# Side-chain choices in a minibinder against a Streptomyces sulfate transporter

The target is a sulfate transporter from Streptomyces, possibly a single domain of it.

Target sequence: MTTMPSHPIRPNPLHFTADPEGAHTLRLTLHGDLDYDQAELLLDVVREELAERPELRTLRLDCAELAAVDSMGLSVLLMVHRVTTAADVRLHLDGRTPALERLLQITGTLDHFTGRGAEQISETS

Starting binder: SLIERIEEFEREIVRKIRRGEIDFEEFLEEFRRFSAEILEELLRERLNGEESIETLEFLYEVFRRLKRLVREAERARQ

Folding the sequences together gives this model.
Amino acid sequence: MTTMPSHPIRPNPLHFTADPEGAHTLRLTLHGDLDYDQAELLLDVVREELAERPELRTLRLDCAELAAVDSMGLSVLLMVHRVTTAADVRLHLDGRTPALERLLQITGTLDHFTGRGAEQISETS
Amino acid sequence: SLIERIEEFEREIVRKIRRGEIDFEEFLEEFRRFSAEILEELLRERLNGEESIETLEFLYEVFRRLKRLVREAERARQ
Repeated sequence: MTTMPSHPIRPNPLHFTADPEGAHTLRLTLHGDLDYDQAELLLDVVREELAERPELRTLRLDCAELAAVDSMGLSVLLMVHRVTTAADVRLHLDGRTPALERLLQITGTLDHFTGRGAEQISETS
Repeated sequence: SLIERIEEFEREIVRKIRRGEIDFEEFLEEFRRFSAEILEELLRERLNGEESIETLEFLYEVFRRLKRLVREAERARQ
């Protein structure tokens, strides 16, 4: 007999813990469920943190506490990427679950989030 | 095209809203099912990453519009 997943059935409102990591990096830990209804909460929090921290250069989303991520969650993460890019802030998705990693790979969006695109920086020549 | 399918879905949901045939919880369930179908089709069509990003961003924009309409319709019933 397999144990049911430990996450409860009760609503887990999406909420966030913000932990500065030096002057230029913020870690934003995601707690609860990310669904379409709560996607605007994540975007609002990201916008607020960016506005309050003009010296920020890196935002780390810690995804270890996220539930399963589907196309809804991926859409939301893409919107976060758009917002951080407009603010000239690098986005990292830390703690990616195997399911999230696979989703990014099979949709071809992994490079979009990992920053291996044209915009970087100190590649060896 | 996937964009056209998403636009057709939007029109279907708007029609249900106008007829009072869908509440917010039903809307969320229908949207979840539809977005899963879109993801499956993205994979089947082998869209490149840029096309996938554009499609998923559009899907979110449609979600936002529909959510607002369903919520407005529910408020009008109170």

All structures and changes in binding described here are computed predictions, not measurements.

## The hydrophobic centre of helix 3

The first candidate, Leu59His/Tyr60His/Lys67Ala, gives a large predicted loss against the starting binder, our initial baseline. In that baseline, Tyr60 packs against target Ala39, Leu43, Val76 and Met79, Lys67 forms salt bridges with target Asp37 and Glu40, and Leu59 only grazes target Tyr36. The mutant cannot be placed reliably, but shrinking the ring and removing the charge plausibly weakens both packing and electrostatic attraction.

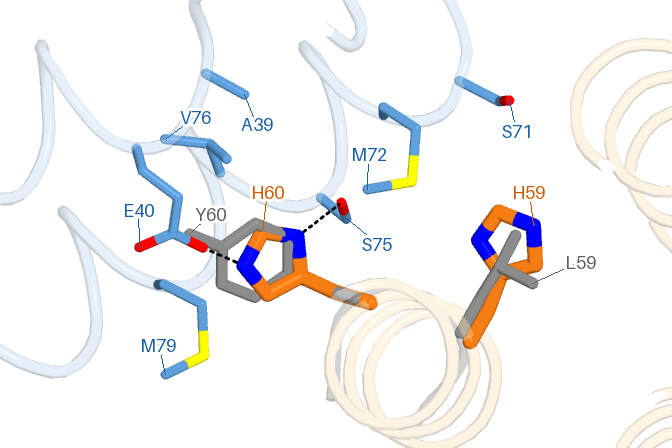
Tyr60His and Leu59His near target Ala39, Val76 and Met79, with old side chains gray, new ones orange and target residues blue. Each close-up shows one of several predicted models, with close polar atoms joined by dashes; the discussion ignores those that don't recur across predictions.

Leu43Tyr/Leu56His/Tyr60Phe is inferior by the score. Binder Tyr43 keeps the leucine's contacts with target Ile106 and Thr107. His56 hydrogen-bonds to target Ser75 but sets a polar ring against target Leu74 and Leu78, while Phe60 gains target Tyr36 and loses target Leu43 and Val76. Either change in helix 3 could be responsible.

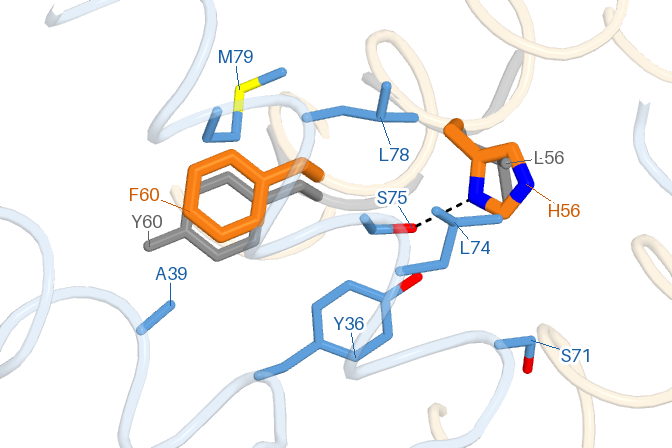
Tyr60Phe and Leu56His beside target Tyr36, Leu74, Ser75, Leu78 and Met79.

With Phe24Leu/Leu56Gln, the modelled interface deteriorates. Position 24, in helix 2, loses its contact with target Asp37. Gln56 stays against target Leu74 and Leu78 and adds a hydrogen bond to target Ser75. As with histidine, that bond may not repay the cost of taking a polar group out of water.

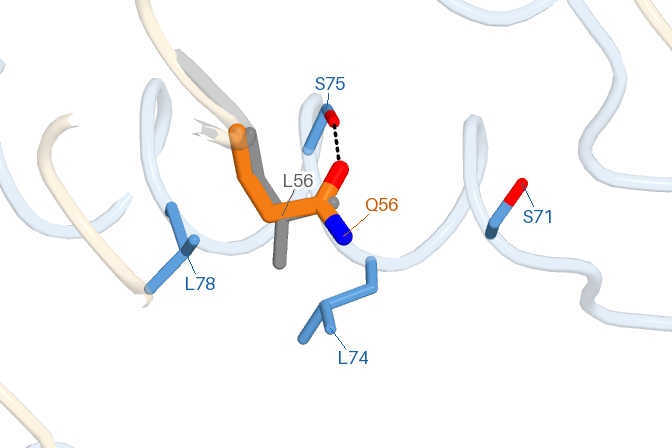
Leu56Gln among target Ser71, Leu74, Ser75 and Leu78.

## Helix 2 and the start of helix 3

Phe31Tyr/Arg32Met is predicted to be very damaging. Binder Phe31 rests on target Tyr36, whereas Arg32 has no lasting partner. The added hydroxyl might fit poorly, but no reliable bound structure emerges, so the cause stays open.

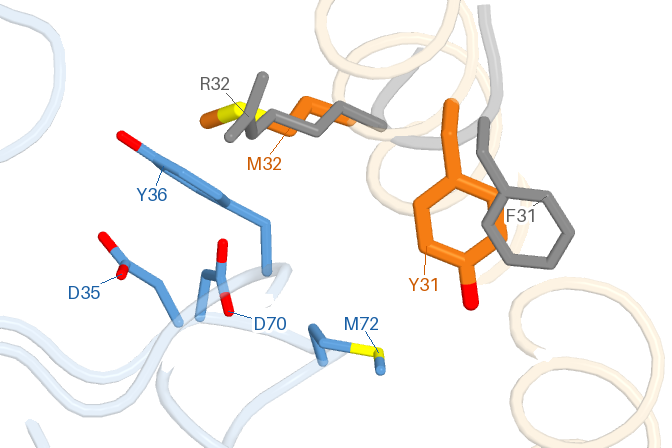
Phe31Tyr and Arg32Met near target Asp35, Tyr36, Asp70 and Met72.

For Arg32Ala/Ile53Asn, the predicted effect is strongly negative. Ile53, early in helix 3, normally lies against target Leu78 and His112. The mutant's placement is uncertain, though a polar asparagine seems a poor substitute for that hydrophobic packing.

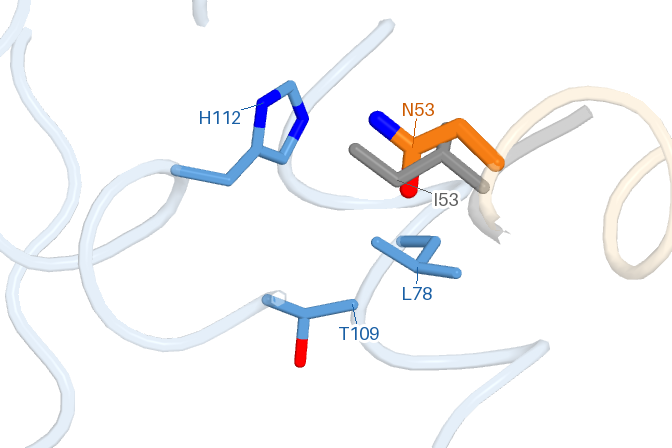
Ile53Asn, overlaid on the baseline pose, with target Leu78, Thr109 and His112.

Arg32Lys/Leu39Lys brings a predicted loss. Lys32 picks up a contact with target Tyr36, but position 39, which spanned target Ser71 and Leu103, now touches only the leucine. A charge beside that nonpolar side chain is a likely cost. The starting binder remains the baseline.

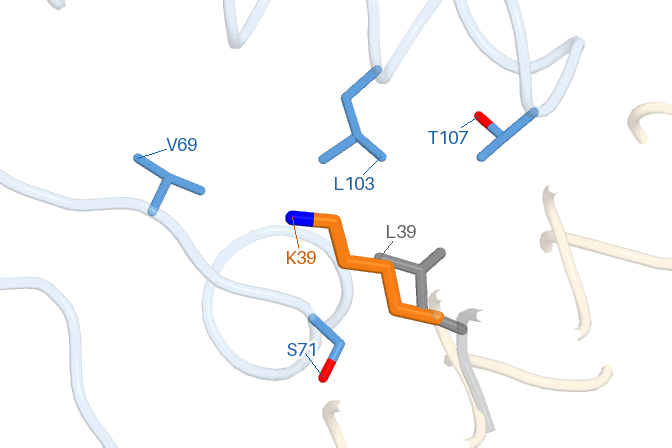
Leu39Lys beside target Val69, Ser71, Leu103 and Thr107.

## The target's Glu40 and Thr107 flanks

With Leu42Ile/Arg64Met, the modelled interface improves. In helix 3, Met64 replaces a salt bridge to target Glu40 with packing against the same residue. Position 42, in helix 2, has no stable contact before or after. Elsewhere, binder Arg32 reaches target Met72 and binder Tyr60 reaches target Tyr36. Exposed salt bridges compete with water, so packing may be a good trade, although neither mutation is tested alone. Both enter the baseline.

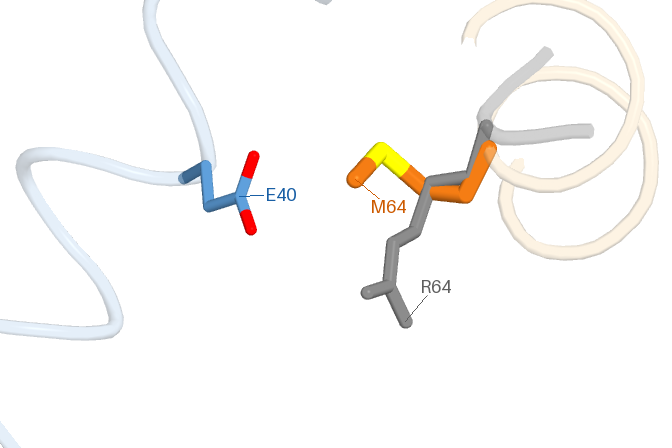
Arg64Met next to target Glu40.

Leu39Phe/Asn48Ser/Tyr60Gly scores as inferior to this new baseline. Phe39 adds target Thr107 to its contacts, while loop position 48 gives up a faint touch on that threonine. Gly60 merely brushes target Ser75 and Met79, where tyrosine covered target Tyr36, Ala39, Leu43 and Met79. Binder Glu57 also stops packing against that methionine. Uncovering this hydrophobic patch is the likeliest explanation.

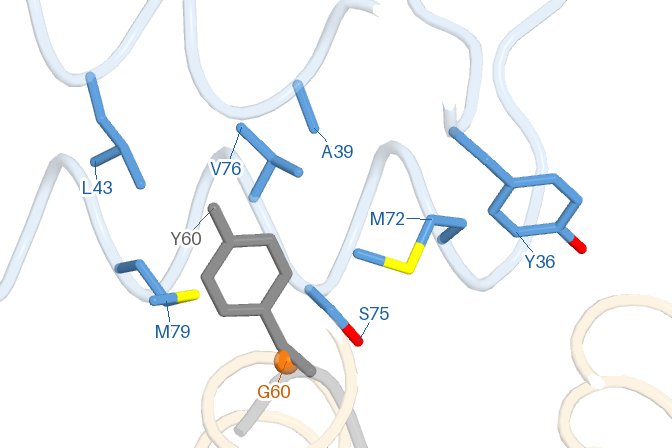
Tyr60Gly facing target Tyr36, Ala39, Leu43 and Met79.

Phe31Gln/Leu43Ile/Leu47Val yields a predicted gain. Gln31 exchanges aromatic packing on target Tyr36 for a hydrogen bond to its backbone, a job well suited to an amide. Binder Ile43 still meets target Ile106, and Val47, in the loop, still only skims target Thr107. Binder Ile42 now settles against that threonine, while Tyr60 loses target Ala39. The benefit may come from the new bond or the repacking, and all three mutations are carried forward.

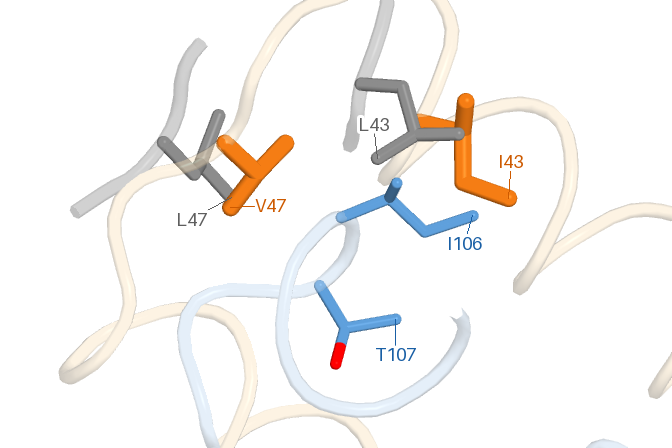
Leu43Ile and Leu47Val near target Ile106 and Thr107.

## Around target Met79 and Arg82

The predicted effect of Ile42Leu/Glu61Asn is negative. Returning position 42 to leucine removes its packing against target Thr107. Glu61, in helix 3, forms a salt bridge with target Arg82 in the current baseline, whereas neutral Asn61 finds no steady partner. Either lost contact could matter.

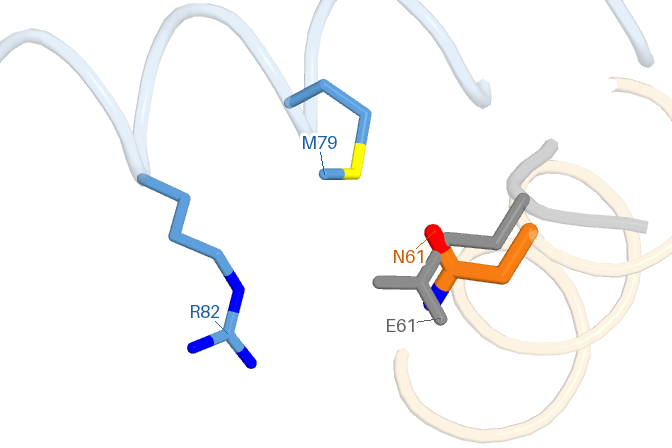
Glu61Asn beside target Met79 and Arg82.

Under Leu56Ala/Glu61Asp, the modelled interface deteriorates sharply. Ala56 retains the backbone hydrogen bond to target Ser75 but no longer reaches target Leu74 or Leu78. Asp61 keeps the negative charge, yet is one carbon shorter and loses the bridge to target Arg82. Side-chain length appears to matter along with chemical class.

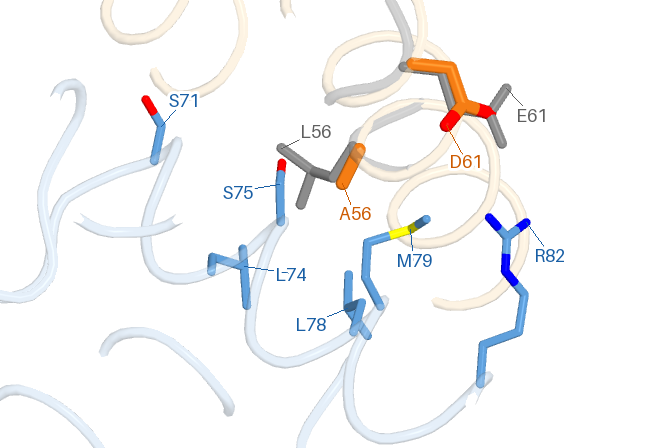
Leu56Ala and Glu61Asp with target Leu74, Ser75, Leu78 and Arg82.

Leu28Trp/Ile42Gly/Tyr60Val produces a large predicted loss. In helix 2, Trp28 makes fuller contact with target Tyr36 than leucine does, but Gly42 lets go of target Thr107. Val60 touches target Ser75 and Met79 while abandoning target Leu43, Met72 and Val76. Packing also disappears between binder Leu39 and target Leu103, and between binder Glu57 and target Met79, suggesting that the disturbance spreads across both helices.

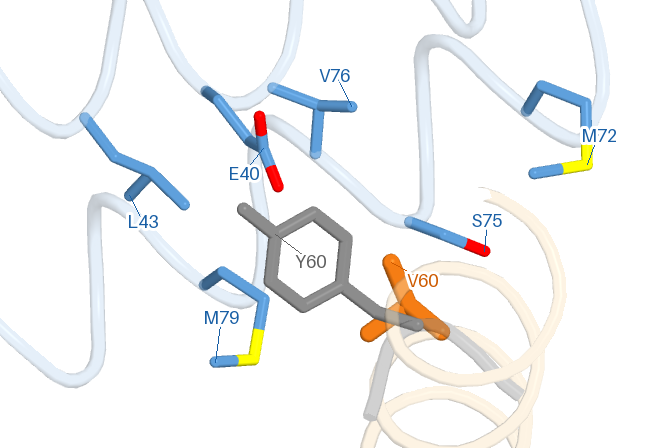
Tyr60Val opposite target Leu43, Met72, Val76 and Met79.

Leu28Lys/Ile42Val/Glu61Trp is far inferior by the score. Lys28 lies against target Tyr36 and forms a salt bridge with target Asp37, and Val42 maintains contact with target Thr107. Trp61 trades the bridge to target Arg82 for packing on target Met79. That trade may be costly, but the contacts do not explain so large a drop.

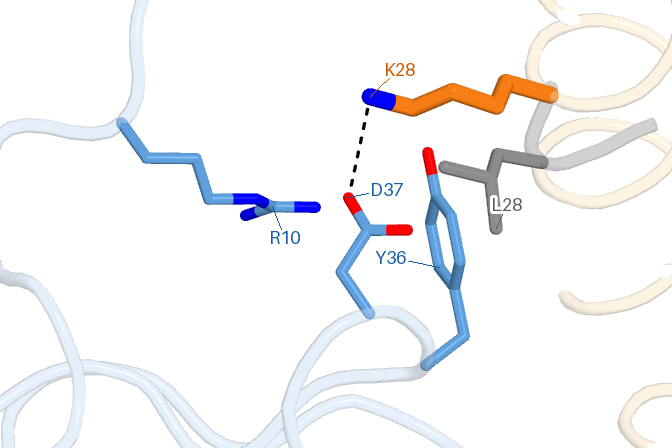
Leu28Lys near target Arg10, Tyr36 and Asp37.

## Along helix 3 from target Thr107 and Thr109

Gly49Leu/Tyr60Lys/Lys67Tyr is predicted to be severely damaging. In the baseline, Gly49 lightly touches target Thr107 and Gly108, Tyr60 covers its hydrophobic patch, and Lys67 pairs with target Glu40. The candidate has no dependable pose, so we can only infer a penalty for putting a charge on the nonpolar patch while removing one from beside an acid.

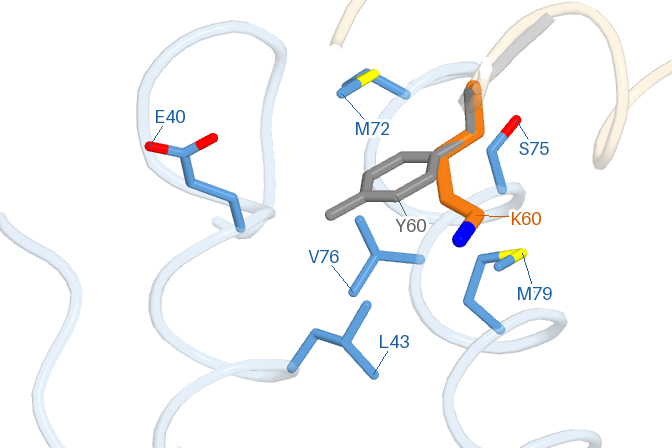
Tyr60Lys, overlaid on the baseline pose, with target Leu43, Met72, Val76 and Met79.

Ser35Gly/Glu51Ile/Ser52Thr is predicted to be advantageous. Thr52 preserves serine's hydrogen bond to the backbone of target Thr107 and adds packing against target Thr109, plausibly through its extra methyl group. Gly35, in helix 2, loses a side-chain hydrogen bond to target Ser71 but keeps the backbone one. Position 51 has no persistent contact in either form, and binder Met64 gains target Met72. The three mutations join the baseline together, their separate contributions unknown.

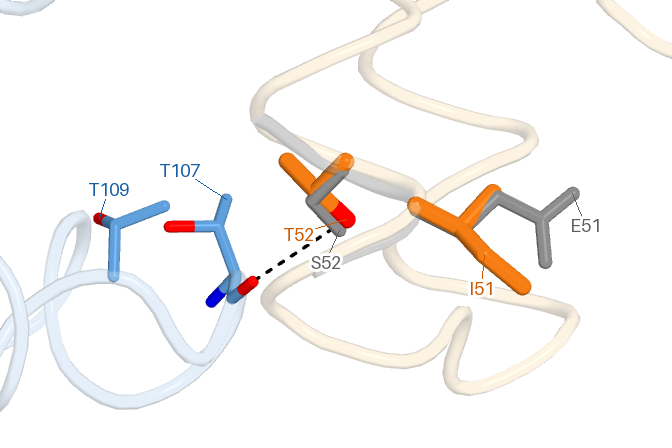
Ser52Thr and Glu51Ile near target Thr107 and Thr109.

Ile53Pro/Glu57Arg/Glu61Arg has a strongly negative predicted effect. Before mutation, Ile53 contacts target Leu78 and His112, Glu57 lies on target Met79 and bridges to target Arg82, and Glu61 now only grazes that arginine. The mutant cannot be positioned with confidence. Proline may distort helix 3, and two new arginines would be expected to repel target Arg82. The baseline is unchanged.

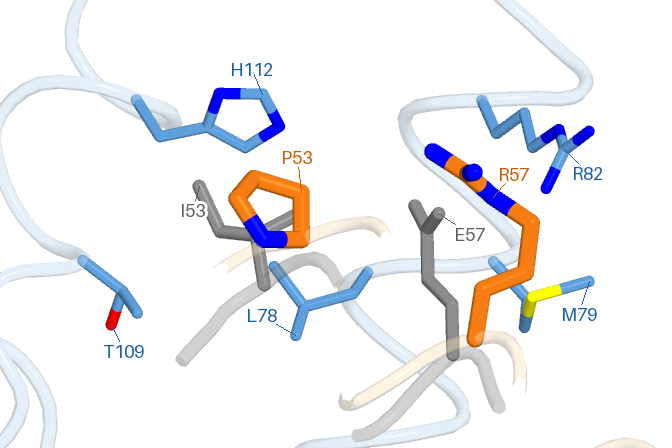
Glu57Arg and Ile53Pro, overlaid on the baseline pose, with target Leu78, Met79, Arg82 and His112.

## The interface as a whole

The best design carries Phe31Gln/Ser35Gly/Leu42Ile/Leu43Ile/Leu47Val/Glu51Ile/Ser52Thr/Arg64Met. It is far superior to the starting binder by the score, and its interface is modelled with confidence.

Final sequence: SLIERIEEFEREIVRKIRRGEIDFEEFLEEQRRFGAEILEEIIRERVNGEITIETLEFLYEVFMRLKRLVREAERARQ

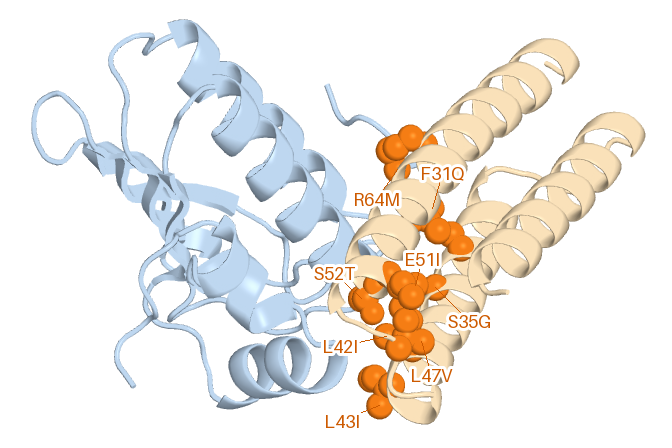
The whole final complex, with the target pale blue, the binder pale orange and side chains that differ from the start as orange spheres.

The predictions favor a hydrophobic centre on helix 3: Ile53 against target Leu78 and His112, Leu56 against target Leu74 and Leu78, and the large ring of Tyr60 across target Leu43, Met72, Val76 and Met79. Every candidate that alters one of these three fares worse, though always with other mutations present. Helix 2 extends the nonpolar surface, with Leu39 on target Leu103 and Ile43 on target Ile106.

Around this centre, the favored design offers hydrogen bonds to the target's backbone from the amide of Gln31 and the hydroxyl of Thr52, and a flexible nonpolar Met64 beside target Glu40 and Met72. Its charges are complementary, with Glu57 and, more loosely, Glu61 facing target Arg82, and Lys67 facing target Glu40.

The predictions argue against small or polar replacements at binder positions 53 and 56, exchanging the tyrosine at 60, lysine at 39, proline within helix 3, and positive charge opposite target Arg82. An added contact at the rim is not expected to compensate for packing lost at the centre.